The surface that this nanobody covered lay near the C-terminus of a bacterial YcfA family protein. It ran along a glutamate-rich helix, through a short loop, and into a tail carrying several hydrophobic side chains and a lysine. Every structure and every effect on binding described here came from computation rather than measurement.

Target sequence: MRIVRPRKDVETALENKGFRKNNNDHRKFVYYSLSGKKTSIWTKTSHGTSHKDISLDNLKKMAKQCRLTLQDFCDLLDCPLSREEYEQRMVSGGYIMLKQI

Starting nanobody: DVQLVESGGGLVQPGGSLRLSCAASGRTSSIAQMGWFRQAPGKEREFIGAIGWINGEIYYAVSEKGRFTISRDNSKNTLYLQMNSLRPEDTAVYYCAAVALIPGGSALPPITYWGQGTLVTVSS

Co-folded model of the target and the binder:
């Protein structure tokens, strides 16, 4: 079964969790640490041809870009995974470096 | 709480070498990464490099030119910075930092702890 999400809802959820839209590519979102520093973690909502919805396959690609399983990525979007816990996981995994915290 | 104590700073001639140490104590099991920064007079604090405390991966600032080497001792609580071919522009206060994660505290951000700093002066 496909999980389909409105693109606007996904983008709003990402922004609520510390991702910021790129000035030059409005479908690219870069994670900024809780201290406000730019990290190397990013994702795009521009996968596929639909401008209103994001398909399950595109959600899987976004999850991988965010260094999460699909389930954990959905938890990030839907609130159970907090920004603070996300940042802890990214620091633990070495995806966010000490200088970016 | 984590406490960090740097040592090994001092006066050294250009071209010389120095080894800095940073001993961690307290709740060291919570440490995820440790690293080195420096701050020269009138400049912003500059990242040098860090090591993942669990996975052992070492990464250096992009500007690092290969004169500095980060390591840790077989003791699991001490970080080192080997500095070679030192130049007057390396004169700075060198800081050890650690980022710690609180087990089960998913609502809390990672916490960064800083040492007091150790002065390195490179002068002829």
């Amino acid at each position: 079964m496909r999980i389909v999400r409105p693109r606007k809802d996904v983008e709003t959820a990402l922004e609520n969790k510390g991702f910021r839209k790129n000035n030059n590519d409005h479908r690219k979102f870069v994670y900024y640490s809780l201290s406000g520093k730019k990290t190397s973690i990013w994702t795009k909502t521009s996968h596929g041809t639909s401008h209103k919805d994001i398909s399950l396959d595109n959600l899987k690609k976004m999850a991988k870009q965010c260094r999460l399983t699909l389930q954990d990525f959905c938890d990030l979007l839907d609130c159970p995974l907090s920004r603070e816990e996300y940042e802890q996981r990214m620091v633990s995994g070495g995806y966010i470096m000490l200088k970016q915290i | 709480d984590v406490q960090l104590v740097e040592s090994g700073g001092g006066l050294v001639q250009p071209g010389g070498s120095l080894r800095l140490s940073c001993a961690a104590s307290g709740r060291t099991s919570s440490i995820a990464q440790m690293g080195w920064f420096r701050q020269a007079p009138g400049k912003e604090r500059e990242f040098i490099g860090a090591i993942g405390w669990i996975n052992g991966e070492i990464y250096y600032a992009v500007s690092e030119k290969g004169r500095f080497t980060i390591s840790r001792d077989n003791s699991k609580n001490t970080l080192y910075l080997q500095m070679n071919s030192l130049r007057p522009e390396d004169t700075a206060v060198y800081y050890c930092a650690a980022v710690a994660l609180i087990p089960g505290g998913s609502a809390l951000p990672p916490i960064t702890y800083w040492g007091q700093g150790t002065l390195v002066t490179v002068s002829s």

Residues are numbered sequentially along each chain, not by an antibody scheme. Each variant was made from, and compared with, the best design so far, called the parent.

## Variant 1: G35R and T112S

The binder's Gly35, in CDR1, only grazed the target's Leu98, while Thr112, in CDR3, lay lightly against the target's Leu98 and Ile101. With arginine and serine in their places, the variant underperformed the parent in silico and was dropped.

No reliable binding pose emerged. Arginine may have crowded Leu98, or serine may have offered too little nonpolar surface, but the effects could not be separated.

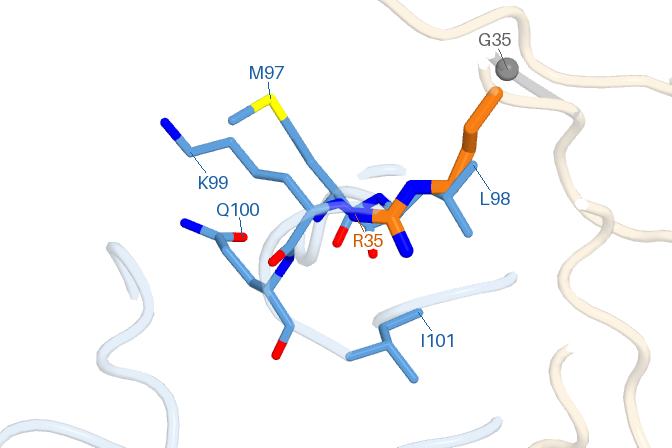
G35R overlaid on the parent's pose, with the old side chain in gray, the new one in orange, and target residues Met97 through Ile101 in blue. Each close-up shows one of several predicted models, with close polar atoms joined by dashes; the text follows the consensus of the predictions, so the two can differ.

## Variant 2: G35K

Here Gly35, at the edge of the target's Leu98, was changed on its own to lysine. The mutation was predicted to be deleterious and was not kept.

Again the nanobody could not be placed with confidence. A long, charged side chain was probably hard to accommodate beside a leucine, where glycine had taken up almost no room.

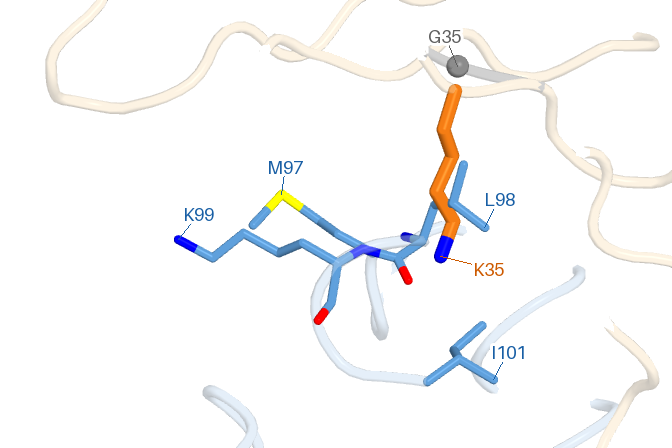
G35K overlaid on the parent's pose, beside target residues Met97, Leu98, Lys99 and Ile101.

## Variant 3: M34V

The neighboring CDR1 residue, Met34, also made only marginal contact with the target's Leu98. Replacing it with the shorter, branched valine was predicted to be neutral, and the parent stayed as it was.

Val34 brushed Leu98 just as lightly, suggesting that neither side chain contributed much to the interface.

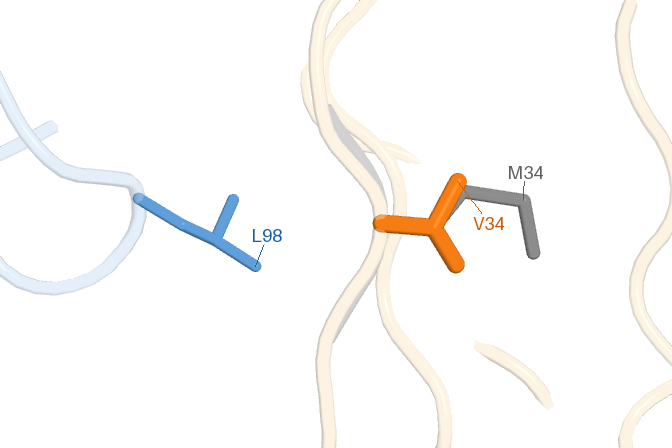
M34V beside the target's Leu98.

## Variant 4: S106G

In CDR3, Ser106 rested against the target's Glu85, and its backbone formed hydrogen bonds with the target's Ser82 and the backbone of Glu85. A change to glycine was predicted to be tolerated, without a gain, so serine remained.

Gly106 lost the packing but preserved the hydrogen bonds. Main-chain bonds need no side chain, which may explain the lack of effect.

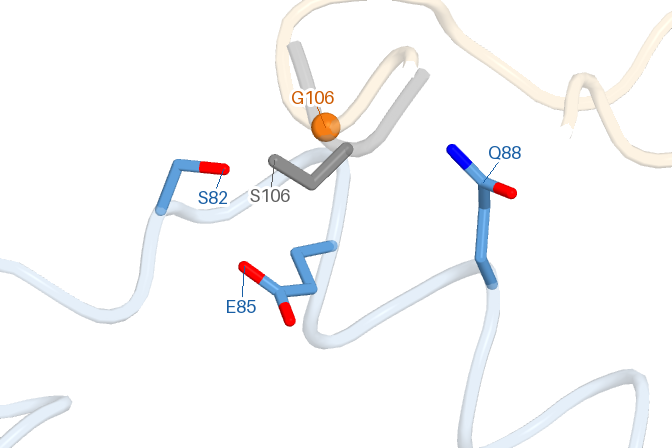
S106G with target residues Ser82, Glu85 and Gln88.

## Variant 5: A107S

This mutation added a hydroxyl to the binder's Ala107, a CDR3 residue just within reach of the target's Glu84. The variant matched the parent in silico and was not carried forward.

Ser107 skimmed the target's Ser82 and Glu84 without forming a hydrogen bond. Merely placing a polar group near a polar surface apparently added little.

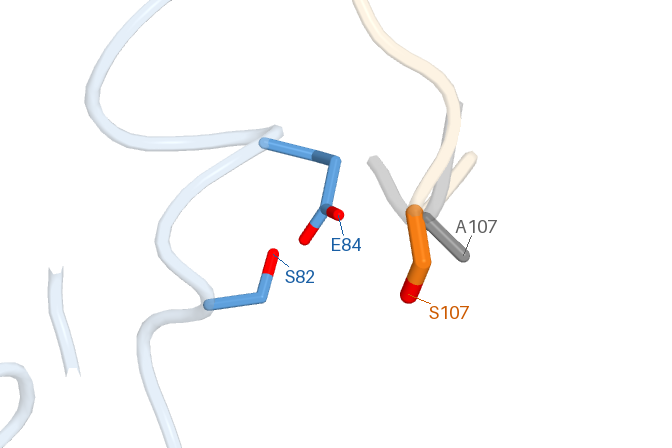
A107S near the target's Ser82 and Glu84.

## Variant 6: A97M and I102N

Two CDR3 residues changed together: Ala97, which grazed the target's Leu98, became methionine, and Ile102, which grazed the target's Gln88, became asparagine. The pair was predicted to be damaging and was discarded.

The modelled complex was too uncertain to show new contacts. Extra bulk near Leu98 was a plausible cause, although an effect of asparagine on the loop could not be excluded.

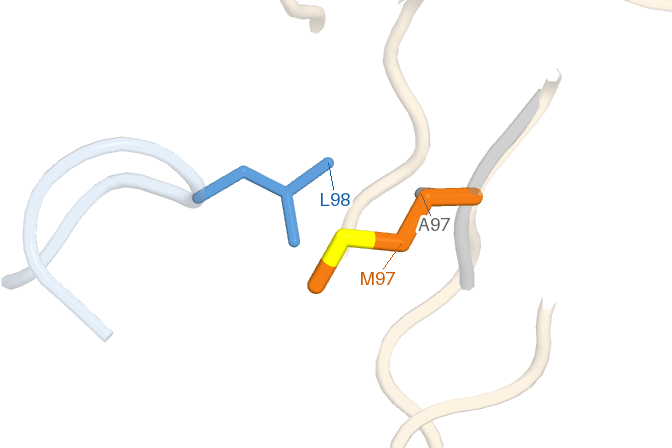
A97M beside the target's Leu98.

## Variant 7: A98W and P109L

The binder's Ala98 scarcely met the target's Leu98, whereas its Pro109 sat against the target's Glu84. Substituting tryptophan and leucine, respectively, gave a variant that underperformed in silico, leaving the parent in place.

There was no dependable pose to inspect. Tryptophan might have been too large for the base of CDR3, and losing the rigid proline might have loosened the loop.

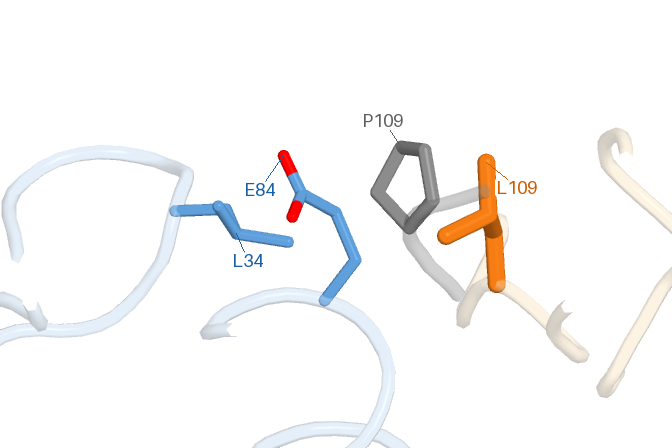
P109L with target residues Leu34 and Glu84.

## Variant 8: T112V

The binder's Thr112, in faint contact with the target's Leu98 and Ile101, became valine, which has nearly the same shape but a methyl in place of the hydroxyl. This variant outperformed the parent in silico by a wide margin and became the new parent.

Val112 packed against both target residues, probably because a fully nonpolar side chain suited them better than a hydroxyl that had to shed water. Elsewhere, backbone hydrogen bonds from the binder's Gly105 to the target's Gln88, and from its Ser106 to the target's Ser82, disappeared. The closer hydrophobic fit seemed to outweigh their loss.

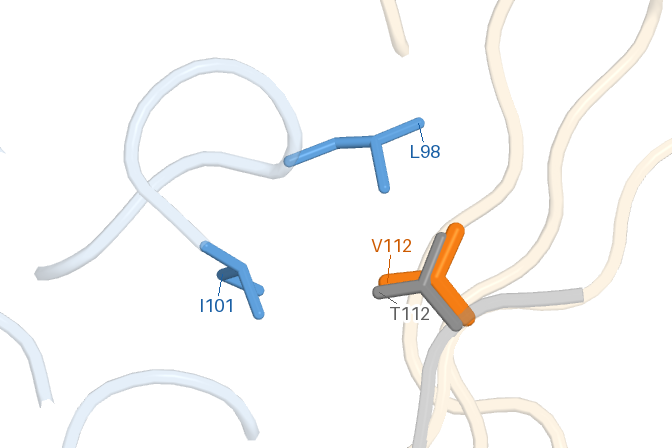
T112V with the target's Leu98 and Ile101.

## Variant 9: G35A

In the parent now carrying Val112, Gly35 received a single methyl group at its point of slight contact with the target's Leu98. The mutation was predicted to be strongly deleterious and was rejected.

As with arginine and lysine, no trustworthy pose was found. Because alanine is small and uncharged, charge alone could not explain all three results. More likely, Leu98 needed the space that glycine left open, or the binder needed glycine's backbone freedom.

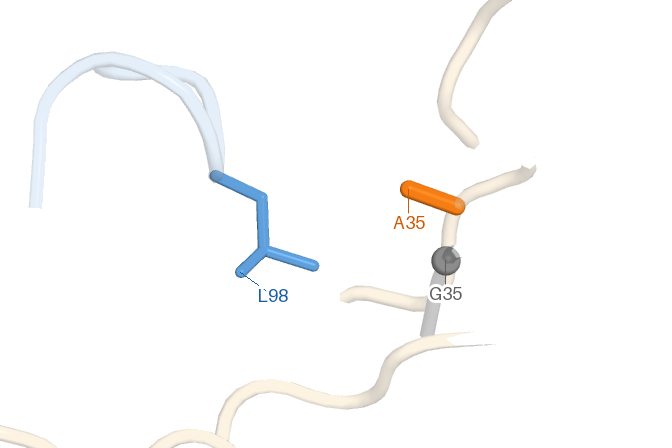
G35A next to the target's Leu98.

## Variant 10: Y59G and A107L

Tyr59 in CDR2, which leaned on the target's Met97, became glycine, while the binder's Ala107, on the fringe of the target's Ser82 and Glu84, became leucine. In silico, the combination underperformed the parent severely and was set aside.

Gly59 hardly reached Met97, and Leu107 stayed as peripheral as alanine had been. The backbone hydrogen bonds of the binder's Gly105 and Ser106 returned without rescuing the variant. Lost packing against Met97 was the likelier cause, though neither mutation was tested alone.

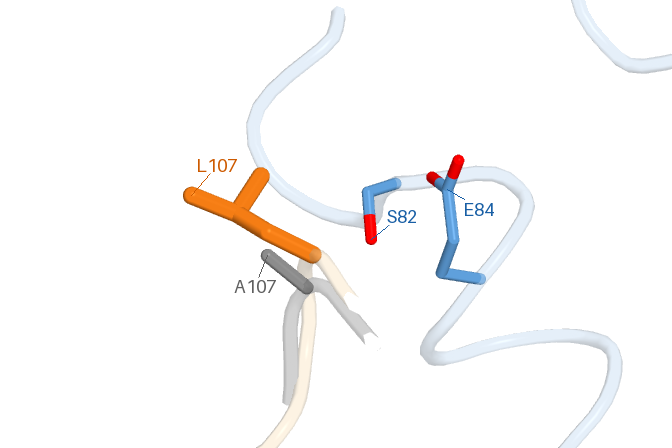
A107L near the target's Ser82 and Glu84.

## Variant 11: Q33V

Gln33 in CDR1 formed hydrogen bonds to the target backbone at Val91, Ile96 and Leu98, and lay against the target's Val91 and Met97. Exchanging it for valine was predicted to be highly damaging, so glutamine stayed.

The variant had no convincing pose. Glutamine's amide can both donate and accept hydrogen bonds, whereas valine's side chain can do neither, so the mutation probably removed an anchor on the target's exposed main chain.

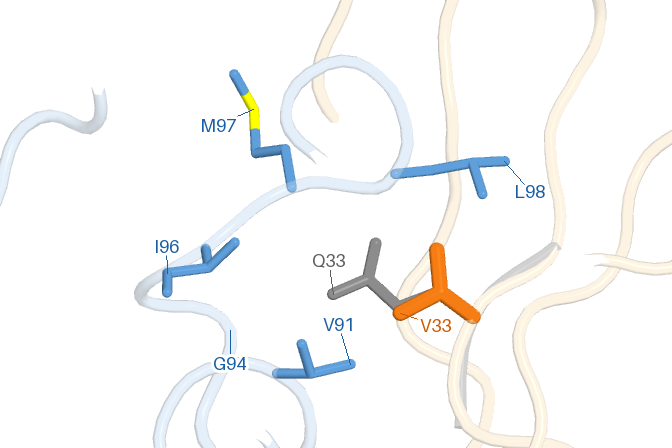
Q33V overlaid on the parent's pose, among target residues Val91, Gly94, Ile96, Met97 and Leu98.

## Variant 12: Y59E

The binder's Tyr59, packed against the target's Met97, was next replaced by glutamate. The predicted effect was neutral, and tyrosine was retained.

Glu59 still contacted Met97, and it also lay along the target's Lys99 and formed a salt bridge with it. Meanwhile, the binder's Val99 lost its packing against the target's Val91. That loss, or the cost of desolvating the charges, may have offset the salt bridge. An aromatic ring appeared dispensable as long as the side chain reached Met97.

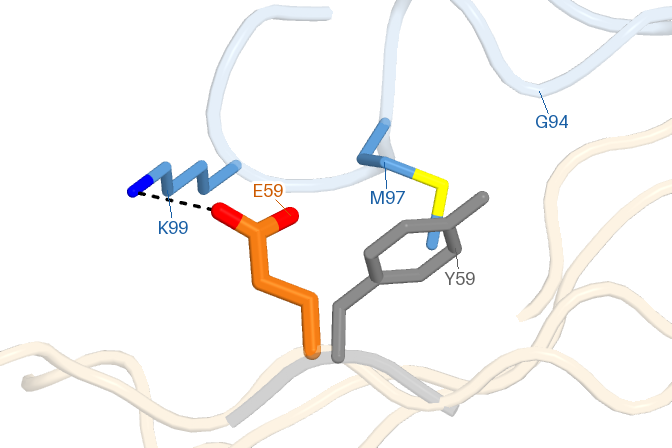
Y59E with target residues Gly94, Met97 and Lys99.

## Variant 13: I102Y and A107L

In CDR3, tyrosine replaced Ile102, which brushed the target's Gln88, and leucine replaced Ala107, which brushed the target's Ser82 and Glu84. Together they were predicted to be tolerated but did not displace the parent.

Tyr102 made a backbone hydrogen bond to Gln88, while Leu107 remained loosely engaged. Neither large side chain seemed to find useful packing. Tolerance of Leu107 here also pointed toward Y59G as the trouble in variant 10, without proving it.

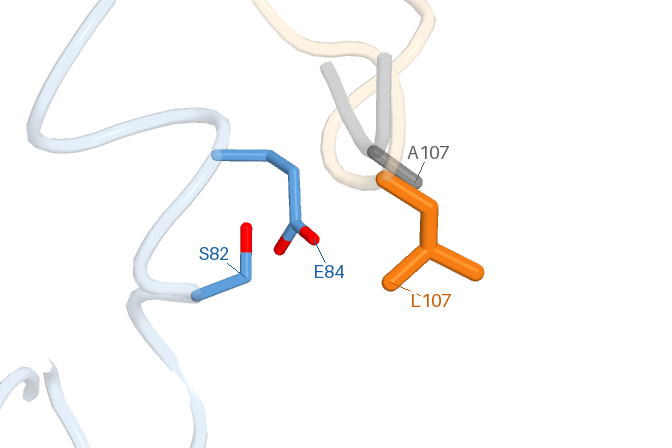
A107L alongside target residues Ser82 and Glu84.

## Variant 14: I102S and A107R

The same binder residues, Ile102 by the target's Gln88 and Ala107 by its Ser82 and Glu84, now became serine and arginine. This pair was predicted to be advantageous, and both mutations joined T112V in the parent.

Ser102 formed a backbone hydrogen bond to Gln88, as the binder's Leu108 lost its own. Arg107 made glancing contacts with the target's Cys79, Pro80, Ser82 and Glu84. Tyr102 had made the same kind of bond without a gain, so the contacts did not fully explain the result. Polar residues may have suited this edge, and a positive charge may have complemented the acidic helix, although no salt bridge appeared and neither mutation could be credited alone.

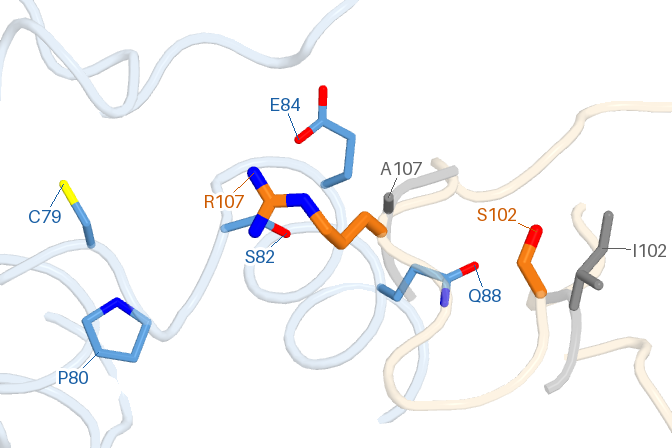
A107R and I102S with target residues Cys79, Pro80, Ser82, Glu84 and Gln88.

## Variant 15: A50I and L108S

Ala50 in CDR2 sat directly against the target's Leu98, and Leu108 in CDR3 now only skirted the target's Glu84 and Gln88. Changing them to isoleucine and serine was predicted to be severely deleterious, and neither change was kept.

The pose became unreliable. Isoleucine may have intruded on the space occupied by Leu98, or Leu108 may have been supporting the shape of CDR3.

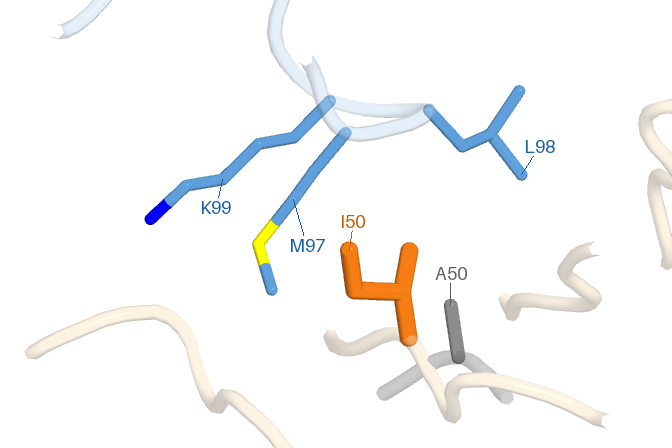
A50I with the target's Met97, Leu98 and Lys99.

## Variant 16: G52V

Gly52 in CDR2 had no consistent contact with the target. Putting valine there was predicted to be beneficial, and the mutation was carried forward.

Val52 packed against the target's Gly94, probably filling a gap beside a residue with no side chain of its own. The interface also adjusted: the binder's Phe37 gained packing with the target's Lys99, while its Gln33, Leu101 and Pro109 lost packing with the target's Met97, Val91 and Glu84, respectively.

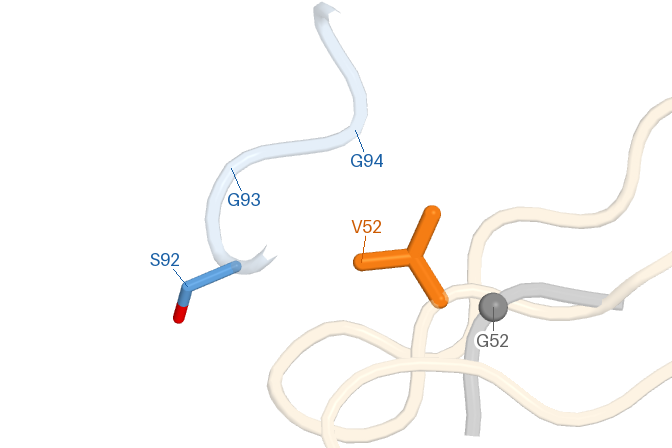
G52V with target residues Ser92, Gly93 and Gly94.

## The resulting design

The best design was variant 16, combining G52V, I102S, A107R and T112V. It far outperformed the starting nanobody in silico, and its interface was predicted with confidence.

Final sequence: DVQLVESGGGLVQPGGSLRLSCAASGRTSSIAQMGWFRQAPGKEREFIGAIVWINGEIYYAVSEKGRFTISRDNSKNTLYLQMNSLRPEDTAVYYCAAVALSPGGSRLPPIVYWGQGTLVTVSS

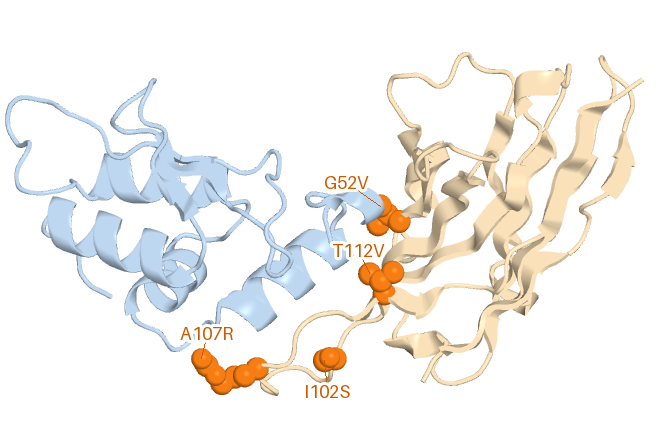
The whole final complex, with the target in pale blue, the binder in pale orange, and side chains that differ from the start as orange spheres.

## What this target wanted from a binder

The predictions favored a close, nonpolar fit around the target's Leu98, Lys99 and Ile101, supplied by the binder's framework residues Phe37 and Phe47 together with its Ala50, Val99 and Val112. Valine was strongly preferred to threonine at position 112. Along the adjoining target loop, they favored glutamine at binder position 33 to hydrogen-bond with the backbone, valine at 52 to meet Gly94, and a side chain at 59 long enough to reach Met97. In the final model, Tyr59 also formed a hydrogen bond to the backbone of the target's Leu98.

At the acidic helix, the binder's Leu101 and Pro110 packed against the target's Gln88, with Pro110 also meeting Glu87. Nearby binder positions 102, 106 and 107 were more permissive. The favored pairing was a small polar serine at 102 with arginine at 107, which in the final model rested against the target's Ser82.

The predictions argued against replacing the binder's Gly35, even with alanine, and against removing the amide of Gln33. Less certainly, because the mutations came in pairs, they disfavored enlarging its Ala50, Ala97 or Ala98, or stripping the side chain from position 59. An added hydrogen bond or salt bridge did not ensure a predicted gain. The clearest preference was for modest nonpolar side chains where contact was loose or absent, with room left for the target's Leu98.